Mutations in a minibinder designed against a flavodoxin family protein

The target was a flavodoxin family protein.

Target sequence: MKIVAFNGSPRAEESGTHVMVDAFLEGAAQADAEVENVFLARKKIDHCLGCFQCWASPVGKCVLKDDMDDLISRYSAADIVVFATPLHNDNVSSHLKVFIDRLLPIGDPHFAVDEGGETVHPSRGGKIPKFVMISNCGFPEQSHFQVLRLLTKRMARNYKTEFIAEIYRSGGPWLTEPAAAEAVAAYREQVRAAGEEVVTAGRLSEETRERLEQPLIPSPDFLDFYRQEVNRYWDDLWAERG

Starting binder sequence: MSEWLRKTLANIGGGMTEAERQATEFAAIVLSYALRLAKRHRLSPKNVEGIYDRVEAKLKEWLEALE

Predicted structure:
Amino acid sequence: MKIVAFNGSPRAEESGTHVMVDAFLEGAAQADAEVENVFLARKKIDHCLGCFQCWASPVGKCVLKDDMDDLISRYSAADIVVFATPLHNDNVSSHLKVFIDRLLPIGDPHFAVDEGGETVHPSRGGKIPKFVMISNCGFPEQSHFQVLRLLTKRMARNYKTEFIAEIYRSGGPWLTEPAAAEAVAAYREQVRAAGEEVVTAGRLSEETRERLEQPLIPSPDFLDFYRQEVNRYWDDLWAERG
Amino acid sequence: MSEWLRKTLANIGGGMTEAERQATEFAAIVLSYALRLAKRHRLSPKNVEGIYDRVEAKLKEWLEALE
Repeated sequence: MKIVAFNGSPRAEESGTHVMVDAFLEGAAQADAEVENVFLARKKIDHCLGCFQCWASPVGKCVLKDDMDDLISRYSAADIVVFATPLHNDNVSSHLKVFIDRLLPIGDPHFAVDEGGETVHPSRGGKIPKFVMISNCGFPEQSHFQVLRLLTKRMARNYKTEFIAEIYRSGGPWLTEPAAAEAVAAYREQVRAAGEEVVTAGRLSEETRERLEQPLIPSPDFLDFYRQEVNRYWDDLWAERG
Repeated sequence: MSEWLRKTLANIGGGMTEAERQATEFAAIVLSYALRLAKRHRLSPKNVEGIYDRVEAKLKEWLEALE
């Protein structure tokens, strides 16, 4: 089994996104998966031109010369693809979005109709990887991932596959904080076990997903204090910078 | 950071009830977020000390409420 993670954080291996991906891939490797970890911020990926020349070509190749040809080869060879991203403006990062947009060449330009009567592109056929989404955000609540939960449903439909795991962590800044090292180690162990489970069971169970998404902040009083301290930080900084 | 706060955060789980552990871990999370921003933007030492003082006061309040 081959798993390739595409990490869209602009901070690459210094990111909380990497903390999560590294733990997930460690667990997958312990279950005998072959794993790769790709940092998209270190790759040359130009924006899609919207020219559709890849669909006009018999071989389905983009006209742009950059790292995408190699990345598509890695994508197409994988059994599982991990999309990993911080939450930027409720959505995937710009680095991850540019990569996803540049996957157009693997699509089929023809129209078909799905079971609900909605227009869809058919499959070109061949191997289609299963998907995993890994994300974190600076906000304290798990509700901030609701746009990604909808995005993953649309991507699964459009790519003719399924998201076999979605791993979301609010309060992401603590993932890289030395003062929180024990709590981070416990969380990393849960994510490592999830990577192992995905390989051995073929998907993440609802029970494991729910355990991973337990709130970091168990009560409204804690939330109020958290917001007050963040606000105090900015008030103090602005007063200094006047 | 006060000696009390430093020792309390260093001993997460050591002889604590689950509720005490949760409160102490959350205090560490608040500190982690605020201090990371303070370092990035070079907040003054006086205002950094204020962060520690407020988190300590709040953690003491939470722990007292659990007794």

All structures and effects on binding described here were computed, and none was measured in an experiment.

The first variant, A38L in binder helix 2, was predicted to leave the binder holding the target far less tightly than the starting design, which served as the reference. Alanine had only grazed target Y233, and with leucine the complex could not be modeled reliably. The position may have had no room for a larger side chain, and A38 was kept.

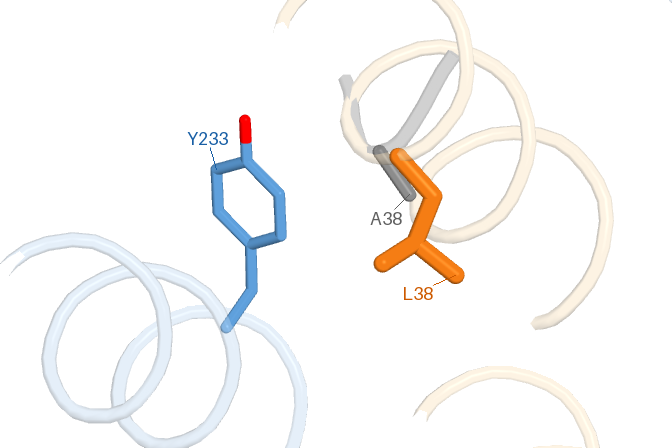
Binder mutation A38L beside target Y233, with the old side chain in gray, the new one in orange and the target in blue. Only one of the repeated predictions is pictured each time, with dashes for its possible hydrogen bonds; the text follows the consensus of the predictions, so the two can differ.

For A38V, the prediction was that binding went sharply down. Valine also gave no dependable placement on the target, so there were no new contacts to compare. Both results suggested that this spot near target Y233 needed a very small residue, and the reference stayed as it was.

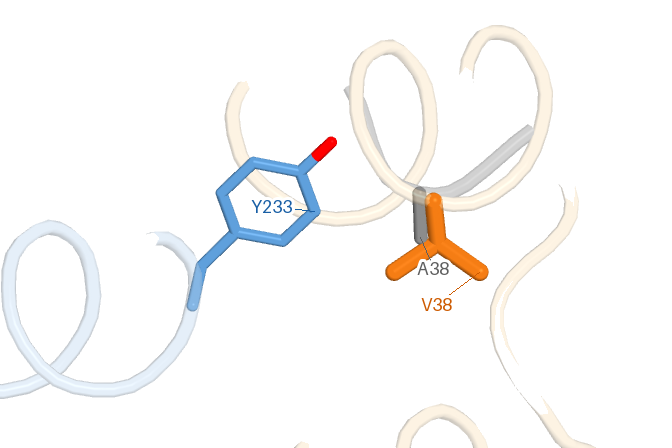
Binder mutation A38V beside target Y233.

The computed call for N47S, in binder helix 3, was a gain. Like asparagine, serine rested against target D236 and hydrogen-bonded to target E240, its short hydroxyl side chain suiting this acidic patch. Elsewhere, binder I29 reached target A180 and binder S32 hydrogen-bonded to target E177, while binder Y33 lost target V230 and binder W62 lost its hydrogen bond to target D221. The benefit may have come from this wider adjustment. The variant became the reference.

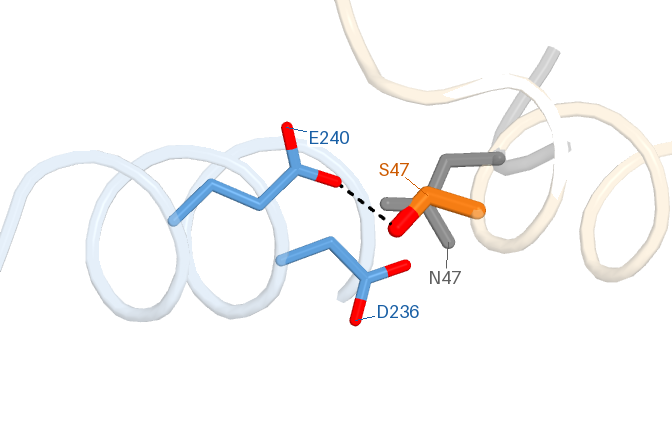
Binder mutation N47S with target D236 and E240.

Had F26V in binder helix 2 been adopted, the target would have been held much more weakly, according to the prediction. Phenylalanine had lain against target W174, I217 and F222, and the shorter, branched valine no longer reached W174. Binder I29 shifted from target A180 to L216 and Y226, and binder S32 lost its bond to target E177, suggesting a less favorable seating of the helix. The mutation was dropped.

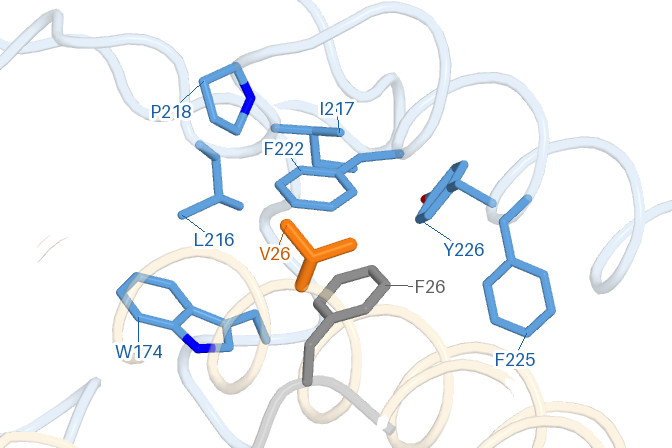
Binder mutation F26V among target residues including W174, I217 and F222.

W62S, in binder helix 3, was expected to leave the binder attached far less tightly. Tryptophan had spanned target F222 and F225, whereas serine touched only F222. A small polar group probably could not replace the broad indole ring over this aromatic surface. The contacts of binder I29 with target A180 and binder S32 with target E177 also disappeared, and W62 was retained.

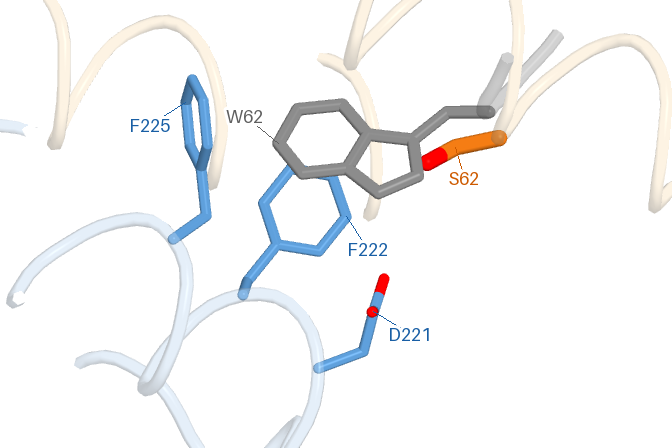
Binder mutation W62S with target D221, F222 and F225.

For A34L, in binder helix 2, predicted binding went up. Alanine had scarcely reached target Y233, but leucine settled against both that ring and target E229, probably filling vacant space with nonpolar surface. Binder W62 regained its hydrogen bond to target D221, while binder V30 lost touch with target E229. The new reference carried A34L and N47S.

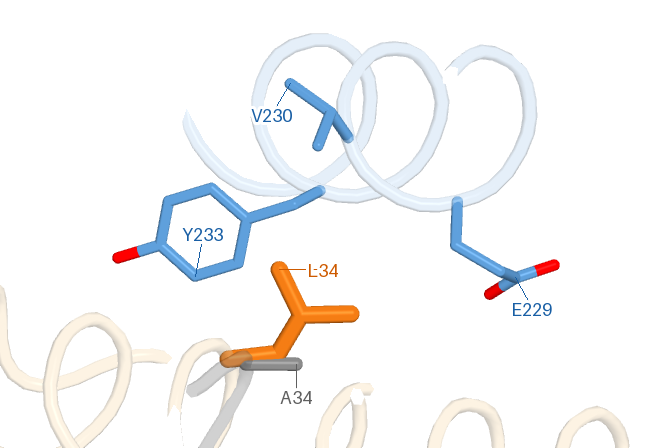
Binder mutation A34L with target E229, V230 and Y233.

The modeled call for L37F, in binder helix 2, was a large loss. Phenylalanine preserved leucine's contact and backbone hydrogen bond with target Y233 and additionally touched target W234. Farther along the helix, however, binder F26 lost target W174, and binder I29 exchanged target A180 for L216. The rigid ring may have won its extra contact by displacing the rest of the helix. It was not carried forward.

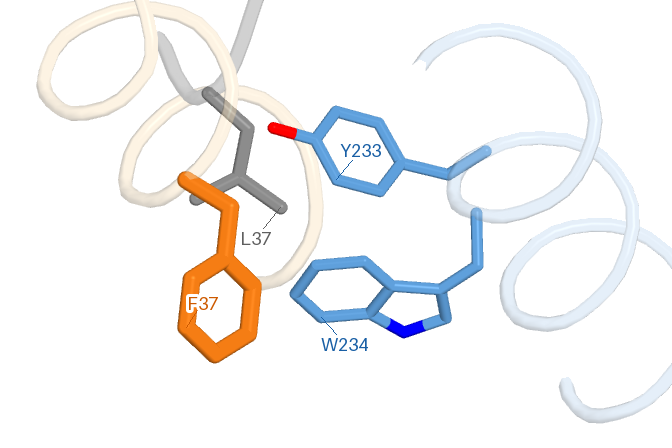
Binder mutation L37F with target Y233 and W234.

With Y33F in binder helix 2, the target was predicted to be held about equally tightly. The ring stayed against target P173 and also met target Y226, while binder R54 gained a salt bridge to target D236. The tyrosine hydroxyl appeared dispensable, but the added contacts brought no clear advantage, and the reference kept Y33.

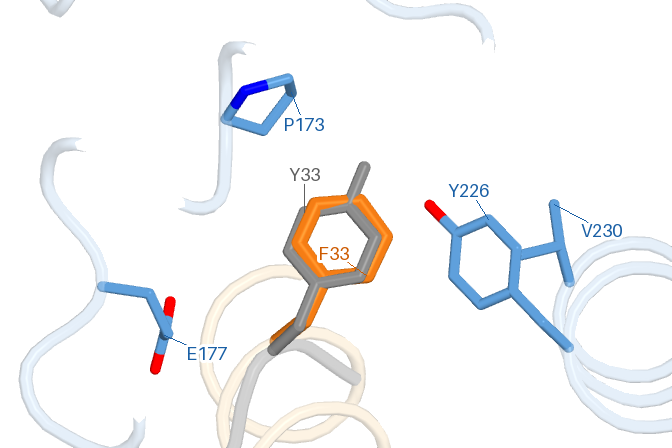
Binder mutation Y33F with target P173, E177, Y226 and V230.

I29Y, in binder helix 2, left the binder gripping less tightly in the prediction. Isoleucine had nestled against target W174, A179 and A180. Tyrosine kept W174 but left the alanines for target G171, L216 and Y226, hydrogen-bonding to the last. Binder R36 gained hydrogen bonds as well, while binder F26 lost target W174. The new polar contacts apparently did not compensate for the fit of a compact aliphatic side chain, so I29 remained.

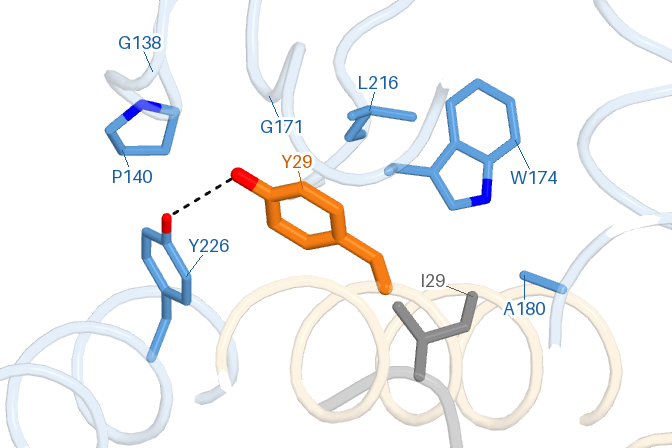
Binder mutation I29Y among target residues including G171, W174, A180, L216 and Y226.

For L37Q, computed binding was essentially flat. Glutamine lay against target Y233 and kept the backbone hydrogen bond, just as leucine had. Taken with L37F, this suggested that the position tolerated polarity more readily than aromatic bulk. The reference was unchanged.

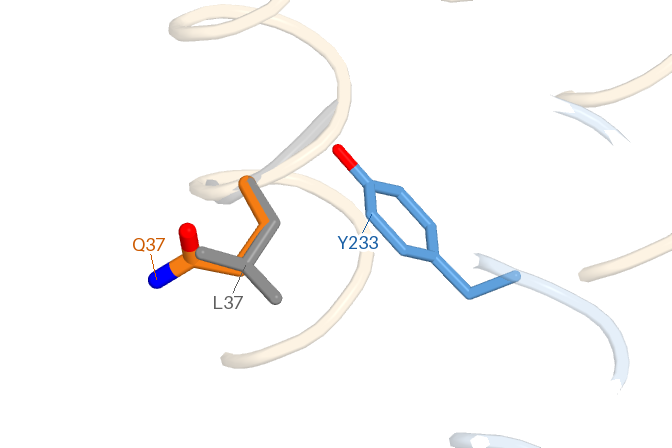
Binder mutation L37Q beside target Y233.

The predicted call for F26Q was a gain. Glutamine gave up target W174 but stayed against target I217 and F222, which binder I29 now also reached, and binder R21 formed a salt bridge with target E182. Binder A23 lost target F222, and binder W62 lost its hydrogen bond to target D221. Valine had touched the same residues as glutamine in an earlier background and fared badly, so the local contacts did not explain the difference. The longer, flexible glutamine may have let its neighbors settle better. F26Q joined A34L and N47S in the reference.

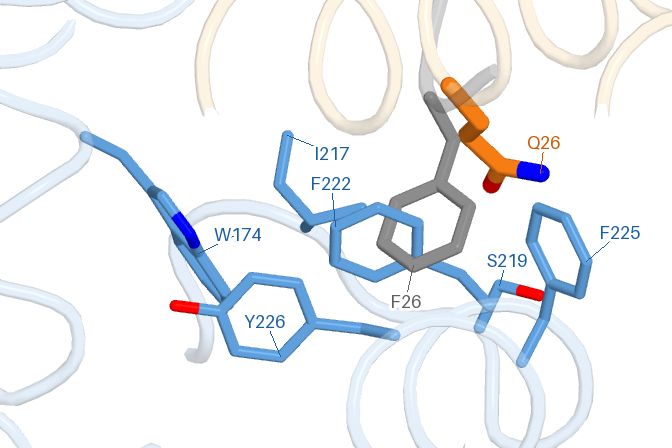
Binder mutation F26Q among target residues including W174, I217 and F222.

Had R21D in binder helix 2 been adopted, the modeled hold on the target would have been far weaker. Arginine had lain along target E182 and formed a salt bridge with it. Aspartate instead put a negative charge near that glutamate, most likely turning attraction into repulsion. R21 was kept.

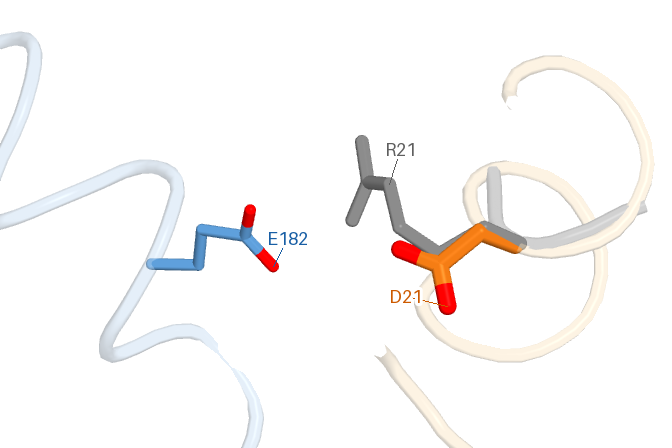
Binder mutation R21D beside target E182.

R42A, in the loop between binder helices 2 and 3, was expected to leave binding about as tight as before. Arginine and alanine alike only brushed target E240 and R241, so the long charged side chain seemed to contribute little. The mutation was not adopted.

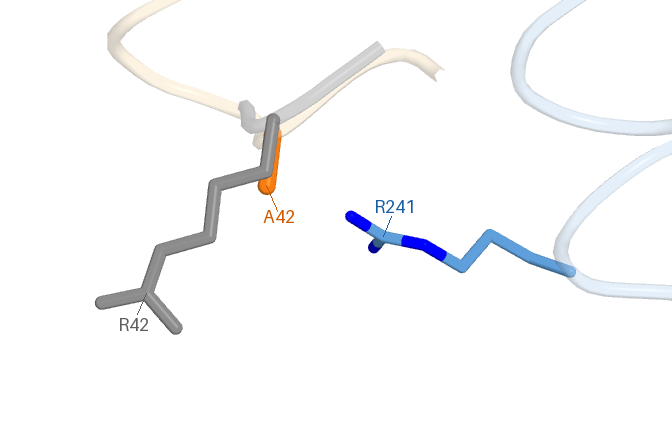
Binder mutation R42A beside target R241.

For L34Q, the prediction was that binding went down. In the current reference, leucine touched target E229, V230 and Y233. Glutamine kept only E229, hydrogen-bonding to its backbone. Binder H41 gained contact with target Y233, while binder Y33 lost its backbone hydrogen bond with target E177. As the comparison with alanine had suggested, nonpolar filling seemed to matter here, and L34 stayed.

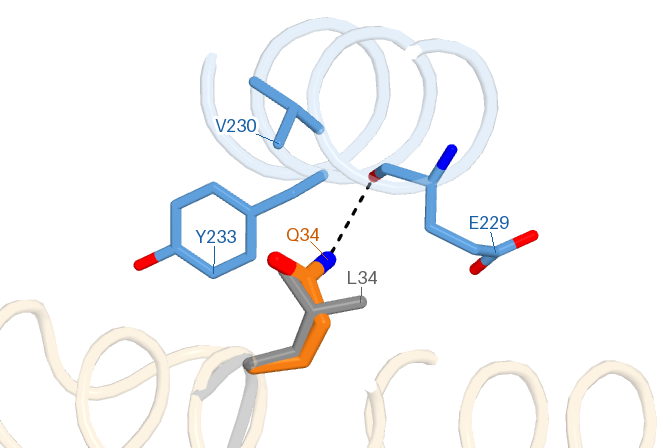
Binder mutation L34Q with target E229, V230 and Y233.

The computed call for Y33F, now on the reference containing F26Q, was no appreciable change. Tyrosine had touched target P173, E177 and Y226 and shared a backbone hydrogen bond with E177, while phenylalanine retained only Y226. The thinner contacts did not explain the neutral result, although it matched the earlier one. Y33 was retained.

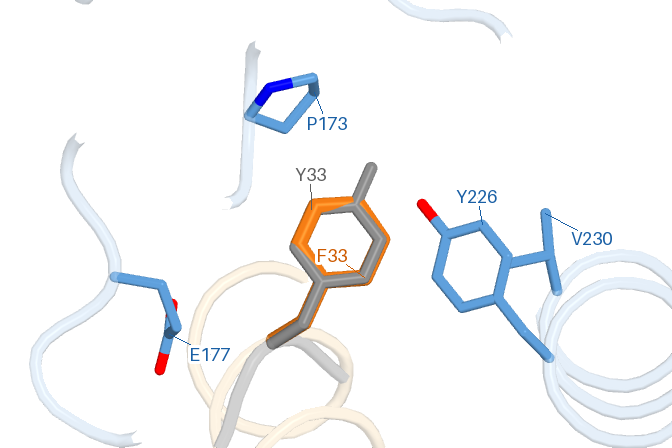
Binder mutation Y33F with target P173, E177, Y226 and V230.

The best design overall carried F26Q, A34L and N47S. It was predicted to bind far better than the starting design, and its interface was modeled with confidence.

Final binder sequence: MSEWLRKTLANIGGGMTEAERQATEQAAIVLSYLLRLAKRHRLSPKSVEGIYDRVEAKLKEWLEALE

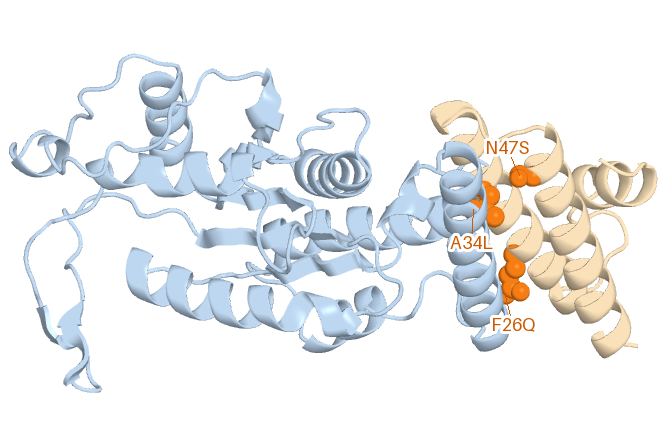
The whole final complex, with the target in pale blue, the binder in pale orange and the side chains that differ from the start as orange spheres.

Overall, the predictions favored a binder that covered the target's hydrophobic residues with closely fitting side chains. That meant aliphatic I29 against target W174, A179, A180, I217 and F222, nonpolar L34 against target V230 and Y233, and the large ring of W62 over target F222 and F225. Glutamine was preferred at binder position 26, while position 33 accepted tyrosine or phenylalanine and position 37 accepted leucine or glutamine. At the target's acidic sites, they favored positive R21 facing target E182 and small, polar S47 beside target D236 and E240.

The predictions disfavored enlarging binder A38, placing aromatic bulk at binder positions 29 or 37, and using valine at 26, glutamine at 34, serine at 62 or a negative charge at 21. An added hydrogen bond or ring contact tended not to help when it came at the expense of existing nonpolar packing.